# A nanobody interface with a DUF2695 protein

## The starting design

The starting design was a nanobody that lay against helices and loops of its target, a DUF2695 domain-containing protein from Candidatus Wolfebacteria bacterium. All structures and changes in binding were computed, and none was measured.

Target: MDIMTTENERWDEFIENLEGEKGCNFTGEEANIKWSCNSDKSRPLTRKILEEMGNIDIEKTMKYFDEHGGYCDCEILFNVDR

Starting nanobody: QVKLEESGGGSVQTGGSLRLTCAASGRTFRSYIMGWFRQAPGKEREFVSGILRFGRVLGYADSVKGRFTISRDNAKNTVDLQMNSLKPEDTAIYYCAAISYFPSTNLAENVDYWGQGTQVTVSS

Predicted starting complex, target first:
């Protein structure tokens, strides 16, 4: 099983899911952007996406995110996907 | 750095169409939300439309909804704005913008790079 790092060939697939309806659901409202984030350190949206993508070592991936500032679902987008 | 250059502006009559293209050069185009803003004489710059890195449209200003379509091509590093059924009220300088997701919910406050702008003039 692979680790989902920024170098993974499926990284763009992961990030697309995380910013979309399955994840933080970034949407626009006039000149504003909004998203769902509850600062949950379990990263439940990320976990579910990684499970659905398959063949990913989720626990090692979560450790990678911990090491790169991805402490909640939205911080993965803000801090890890630089 | 990212450098943004708009093209496709010009003069058209009411009901006409124009297609604006924003070409990006420099670092990572695909890492940004891309947007179009416009500024009419004597008014503040306003949001027109935005598009996420992978093509999900953030939305359109109510005044252009149903008439304008935003799209992006990450392989060519371009973002386009197809403008149909143009009205005199659409007359403005149109700006391409490269927008970070963070820290503000206001998209204009997160713009890292602006284009120089292209003039669109819609006559009666």
């Amino acid at each position: 099983m692979d680790i989902m790092t920024t170098e993974n060939e499926r990284w763009d697939e992961f990030i697309e899911n995380l910013e979309g309806e399955k994840g933080c659901n970034f949407t626009g409202e006039e000149a504003n952007i909004k998203w769902s984030c509850n600062s949950d350190k379990s990263r439940p949206l990320t976990r579910k996406i990684l499970e659905e993508m398959g063949n990913i070592d989720i626990e090692k991936t979560m450790k990678y995110f911990d090491e790169h500032g991805g402490y909640c679902d939205c911080e993965i987008l803000f801090n890890v996907d630089r | 750095q990212v450098k943004l250059e708009e093209s496709g502006g010009g003069s058209v009559q009411t009901g006409g169409s124009l297609r604006l293209t924003c070409a990006a050069s420099g670092r990572t185009f695909r890492s940004y939300i891309m947007g179009w803003f416009r500024q009419a004489p004597g008014k503040e710059r306003e949001f027109v439309s935005g598009i996420l890195r992978f093509g999900r449209v953030l939305g359109y200003a109510d005044s252009v909804k149903g008439r304008f379509t935003i799209s992006r091509d990450n392989a060519k590093n371009t973002v386009d704005l197809q403008m149909n059924s143009l009205k005199p009220e659409d007359t403005a300088i149109y700006y391409c913008a490269a927008i970070s997701y963070f820290p503000s919910t206001n998209l204009a406050e997160n713009v890292d790079y602006w284009g120089q702008g292209t003039q669109v003039t819609v006559s009666s």

Numbering is sequential along each chain, without an antibody scheme. The nanobody's CDR1 and CDR2 loops presented arginines to the target's Asp12, Glu19 and Asp81. CDR2 also covered target residues 26–28, while CDR3 reached target Phe78 and ran alongside residues 31–35. Each mutant was made from the best design so far, the incumbent, and compared with it. All mutations were in the nanobody.

## Around the target's helices

The first mutant combined Ser31→Thr, Tyr101→Gly, Thr105→Ser and Ala108→Glu. On the target, Ser31 had grazed Arg82; Tyr101 had hydrogen-bonded to Glu19 and packed against it, Phe26 and Phe78; and Thr105 had touched Ile33 and Trp35. Ala108 had no steady partner. Predicted binding improved, and this mutant became the incumbent. Thr31 now packed against target Asp81 and Arg82, while Ser105 lost Trp35. Gly101 made little contact, but nanobody Arg53 gained hydrogen bonds to target Glu19 and Leu77. Removing the tyrosine may have let CDR2 settle closer, although no mutation was isolated.

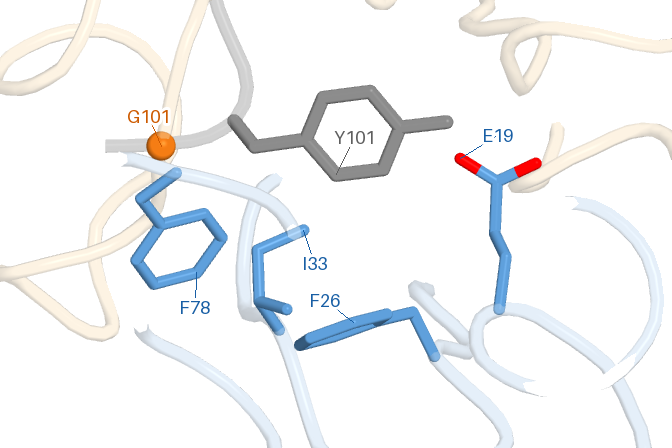
Tyr101→Gly, with the old side chain in gray, the new residue in orange and target Glu19, Phe26, Ile33 and Phe78 in blue. Throughout, dashed lines are the polar contacts of just the one model drawn; the description keeps to bonds found in a majority of the models.

Phe54→Ile replaced a CDR2 ring that rested on the target's helical Asp12, Ile15 and Glu16. The mutant ranked far worse, and no reliable complex emerged. A shorter, branched side chain probably could not cover the helix as the flat ring had.

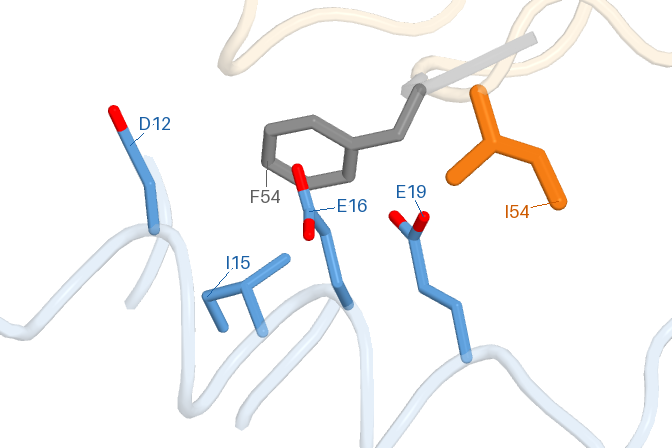
Phe54→Ile beside target Asp12, Ile15, Glu16 and Glu19.

Arg56→Leu was paired with Phe102→Leu. The arginine had formed a salt bridge with target Glu21 and a hydrogen bond with Asn25, and the phenylalanine had packed against target Phe26, Ile33 and Phe78. Computed binding fell sharply, leaving the pose uncertain. Leucine offers neither charge nor an aromatic face, and either loss could have been responsible.

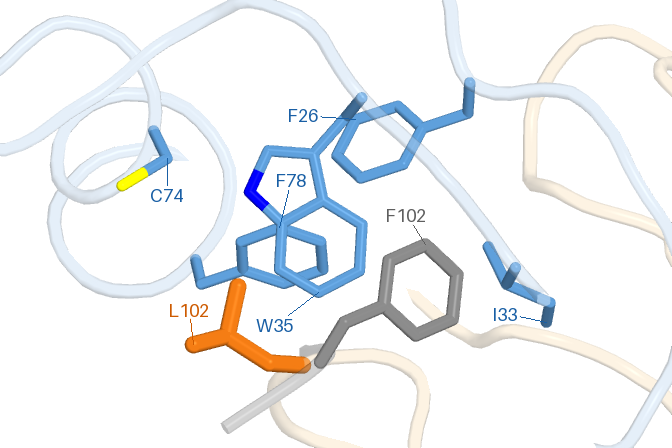
Phe102→Leu among target Phe26, Ile33, Trp35 and Phe78.

## CDR2 and the surface around target Phe26

Leu52→Phe enlarged a side chain lying against target Glu19 and Phe26. It was predicted to be strongly deleterious. The ring kept both partners and small contacts appeared elsewhere, but nanobody Arg53 lost its backbone hydrogen bond to Glu19, and Leu58 lost Phe26. The extra bulk seemed to displace its neighbors.

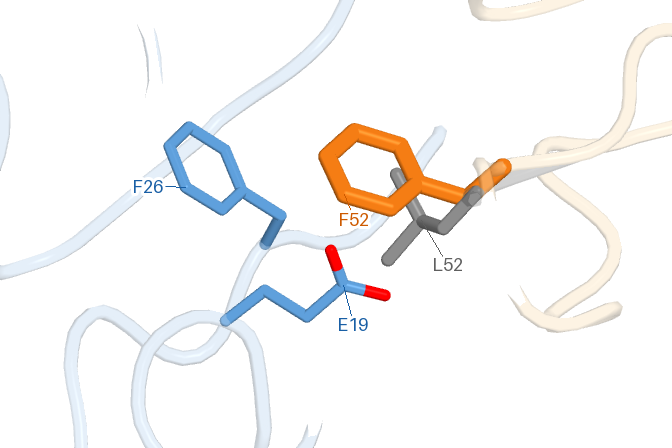
Leu52→Phe against target Glu19 and Phe26.

Leu58→Val and Leu107→Ser shortened leucines in CDR2 and CDR3. Leu58 had covered target Phe26, Thr27, Gly28 and Ile33, and Leu107 target Ala31 and Ile33; their backbones bonded to Gly28 and Ala31, respectively. The pair came out far behind in the prediction, with no dependable placement. Less nonpolar cover on both sides of target Ile33 was a plausible cause.

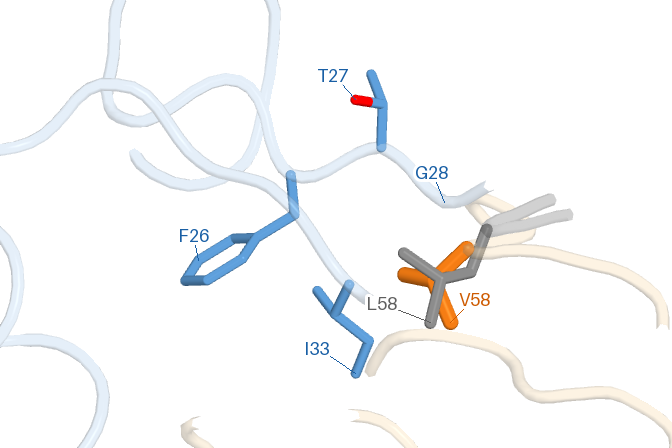
Leu58→Val beside target Phe26, Thr27, Gly28 and Ile33.

Another mutant carried Leu52→Pro and Leu58→Asn, altering two leucines that shared target Phe26. Predicted binding was greatly reduced, and the complex could not be modelled with confidence. Proline may have distorted the loop, or the polar asparagine may have suited the aromatic surface poorly.

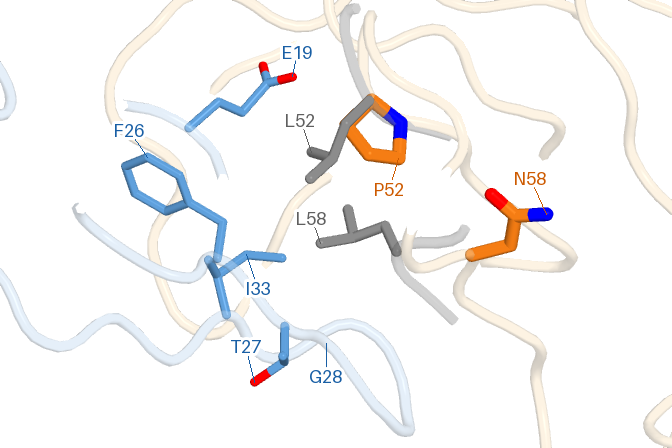
Leu52→Pro and Leu58→Asn, laid onto the earlier design's pose, with target Glu19, Phe26, Thr27, Gly28 and Ile33.

Leu52→His was tested with Arg53→Lys. Beside the leucine's patch on target Glu19 and Phe26, Arg53 had made salt bridges to Glu19 and Asp81 and a hydrogen bond to the Leu77 backbone. This mutant ranked much worse and had no convincing pose. Lysine keeps the charge but bridges several acceptors less readily, while histidine, like phenylalanine, may have fitted the leucine's space badly.

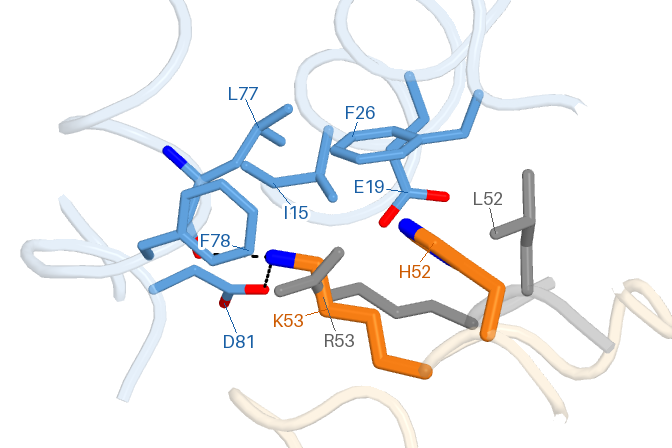
Arg53→Lys and Leu52→His near target Glu19, Phe26, Leu77 and Asp81.

Ile33→Val in CDR1 and Gly59→Asp in CDR2 changed residues that only brushed target Glu19 and Gly28, respectively. Together they were predicted to be about neutral, and the incumbent stayed. Val33 remained peripheral, Asp59 packed against target Gly28, and nanobody Leu107 regained target Asn32. These small additions apparently counted for little.

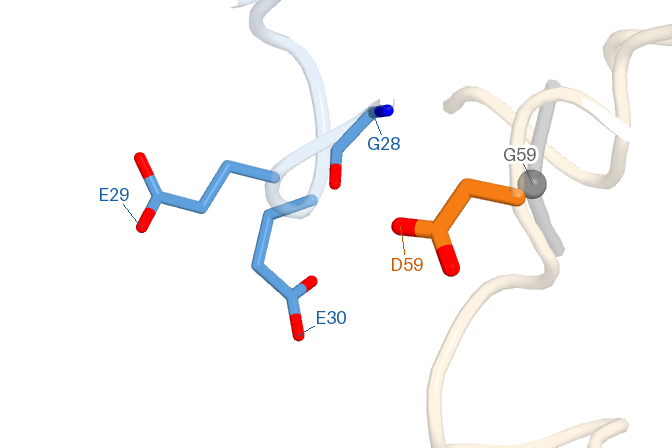
Gly59→Asp beside target Gly28, Glu29 and Glu30.

Phe54→Tyr added a hydroxyl to the ring on target Asp12, Ile15 and Glu16. Computed binding dropped steeply, and no trustworthy pose was found. The hydroxyl may have been crowded or buried without a partner. Together with the isoleucine result, this suggested a site demanding in both shape and polarity.

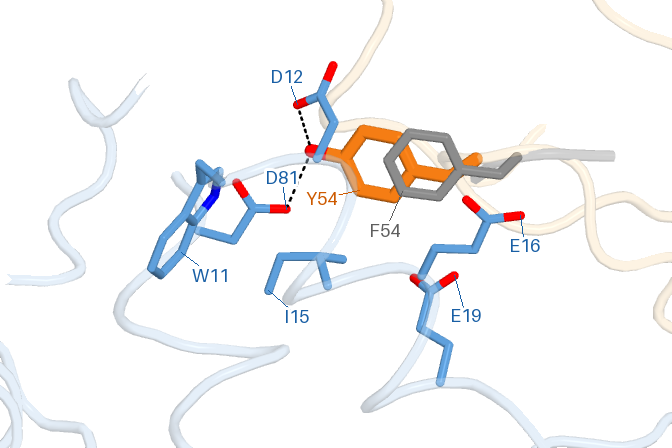
Phe54→Tyr near target Trp11, Asp12, Ile15, Glu16 and Glu19.

## The target's loops and C-terminal end

Ser105→Thr and Leu107→Ile affected CDR3 residues whose backbones bonded to target Ile33 and Ala31, respectively; the leucine also packed against both. The mutant came out ahead in the prediction and became the incumbent. Both backbone bonds persisted, Thr105 recovered target Trp35, and Ile107 added Asn32. Side chains branched at the β-carbon favor an extended backbone, which may have steadied this pairing.

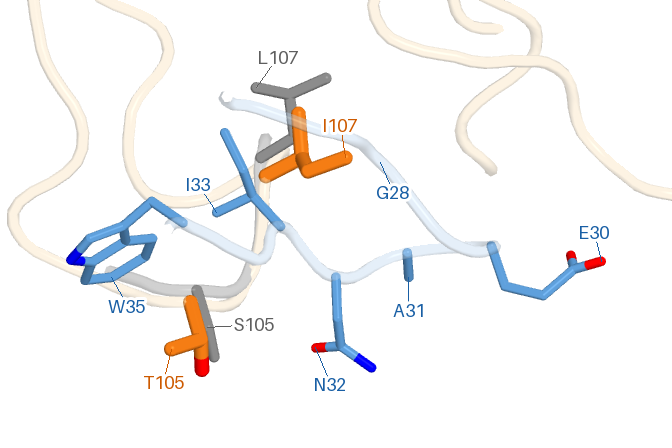
Leu107→Ile and Ser105→Thr along target Ala31, Asn32, Ile33 and Trp35.

Arg30→Lys came with Leu58→Gly. Arg30 had formed salt bridges with target Asp12 and Asp81, and Leu58 had covered residues 26–28 and Ile33. The combination ranked far worse, without a credible pose. Glycine removed that cover entirely, and lysine may not have spanned both aspartates. As with the other Leu58 mutants, the accompanying mutation obscured the cause.

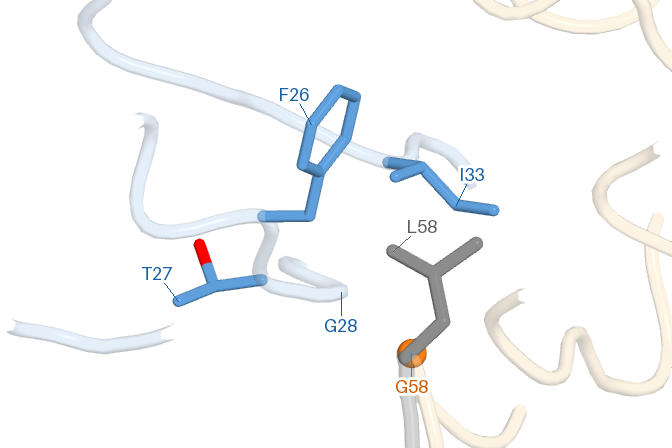
Leu58→Gly beside target Phe26, Thr27, Gly28 and Ile33.

Arg56→Glu reversed the charge of a residue touching target Gly20, Glu21 and Asn25. Predicted binding was severely reduced, and the nanobody could not be placed reliably. Like the earlier leucine, glutamate could not form the salt bridge, and it probably also repelled Glu21.

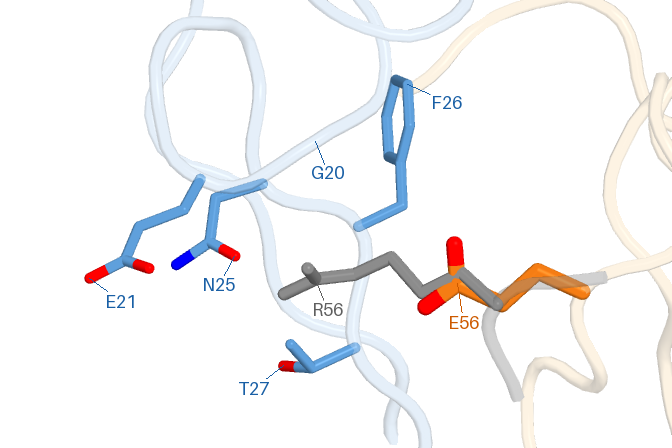
Arg56→Glu near target Gly20, Glu21 and Asn25.

Thr31→Arg was combined with Ile107→Leu. The threonine had rested on target Asp81 and Arg82, and the isoleucine on Ala31, Asn32 and Ile33. The mutant finished far behind in the prediction. Arg31 made a salt bridge to Asp81 and bonded to the Arg82 backbone, but nanobody Arg30 lost its own bridge to Asp81. Leu107 retained only target Ile33. Competition between the arginines or looser CDR3 pairing could have contributed.

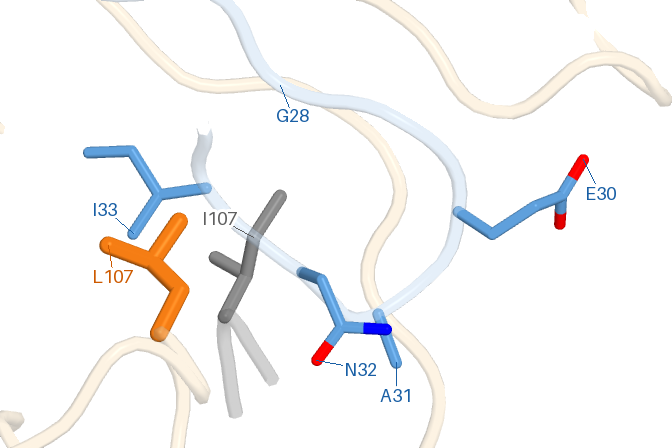
Ile107→Leu beside target Ala31, Asn32 and Ile33.

Thr31→Arg, again replacing the contact with target Asp81 and Arg82, was also tried with Glu108→Leu, at a position with no steady partner. Computed binding went down substantially. Arg31 made the same new bonds, Leu108 found no partner, and nanobody Ile107 lost target Asn32. These contacts did not explain so large a fall. Suspicion fell on the shared arginine, though it was never tested alone.

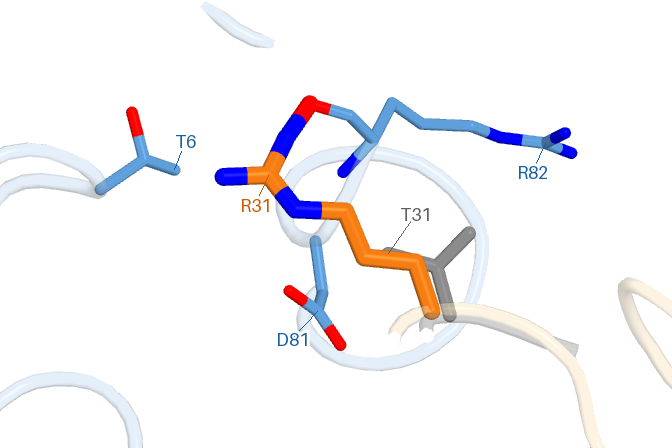
Thr31→Arg near target Thr6, Asp81 and Arg82.

## The rim around target Phe78

Pro103→Tyr replaced a CDR3 residue that had no consistent contact with the target. It was predicted to be beneficial and was carried forward. Tyr103 only skimmed target Phe78 and Asn79, so the contacts explained little; freeing the backbone from proline may have helped.

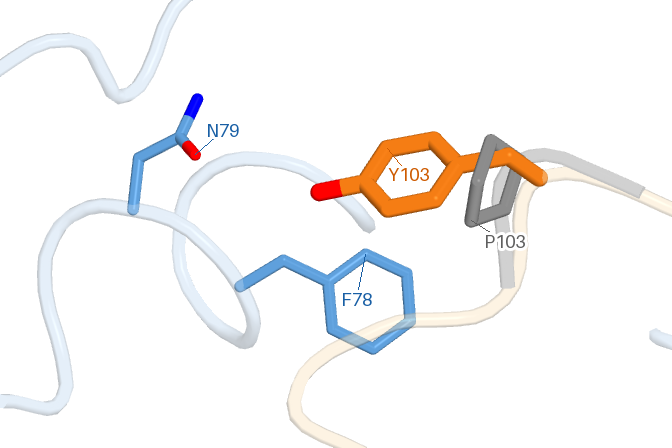
Pro103→Tyr beside target Phe78 and Asn79.

Ile33→Tyr was paired with Ile107→Pro. Nanobody Ile33 had scarcely reached target Glu19, whereas Ile107 packed against target residues 31–33 and bonded to the Ala31 backbone. The mutant ranked better and became the incumbent. Tyr33 hydrogen-bonded to target Glu19 and packed against Phe78, recalling the original Tyr101, and nanobody Thr31 and Ser100 gained hydrogen bonds to target Arg82. Pro107, lacking an amide hydrogen, lost the backbone bond but still touched target Ala31 and Ile33. The tyrosine plausibly drove the gain, but the two effects were not separated.

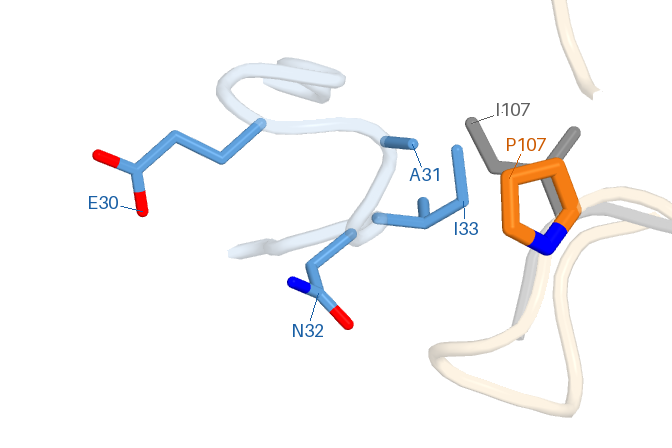
Ile107→Pro beside target Glu30, Ala31, Asn32 and Ile33.

## What the target asks of a binder

This last incumbent was the best design overall. It ranked far better than the start, with a confidently predicted interface, and carried Ser31→Thr, Ile33→Tyr, Tyr101→Gly, Pro103→Tyr, Leu107→Pro and Ala108→Glu.

Final nanobody: QVKLEESGGGSVQTGGSLRLTCAASGRTFRTYYMGWFRQAPGKEREFVSGILRFGRVLGYADSVKGRFTISRDNAKNTVDLQMNSLKPEDTAIYYCAAISGFYSTNPEENVDYWGQGTQVTVSS

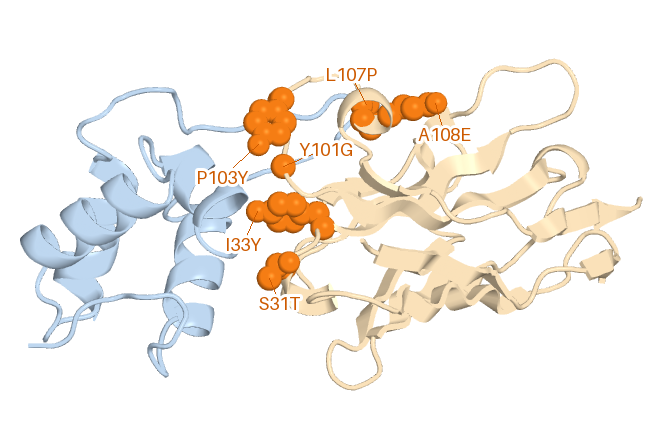
The final complex, with the target in pale blue, the nanobody in pale orange and side chains differing from the start as orange spheres.

The predictions favored keeping the CDR2 contacts. The clearest evidence, from single mutations, was for phenylalanine at 54 on the target's Ile15 helix, leucine at 52 against target Phe26, and arginine at 56 beside target Glu21 and Asn25. Combined mutants also supported keeping nanobody Leu58 and Phe102 on the nonpolar patch at target Phe26 and Ile33, and Arg30 and Arg53 near target Asp81.

Predicted gains lay in CDR1 and CDR3: tyrosine at 103 beside target Phe78 and, within combinations, tyrosine at 33 reaching Glu19 and Phe78, threonine at 31 by Arg82, glycine at 101, threonine at 105 on Trp35, and isoleucine or proline at 107 on Ala31.

The predictions argued against extra bulk at nanobody position 52, isoleucine or tyrosine at 54, negative charge at 56 and, less certainly, a smaller residue at 58 or arginine at 31. Although the target's surface was acidic, an added salt bridge did not ensure better predicted binding; close fit appeared to matter alongside charge.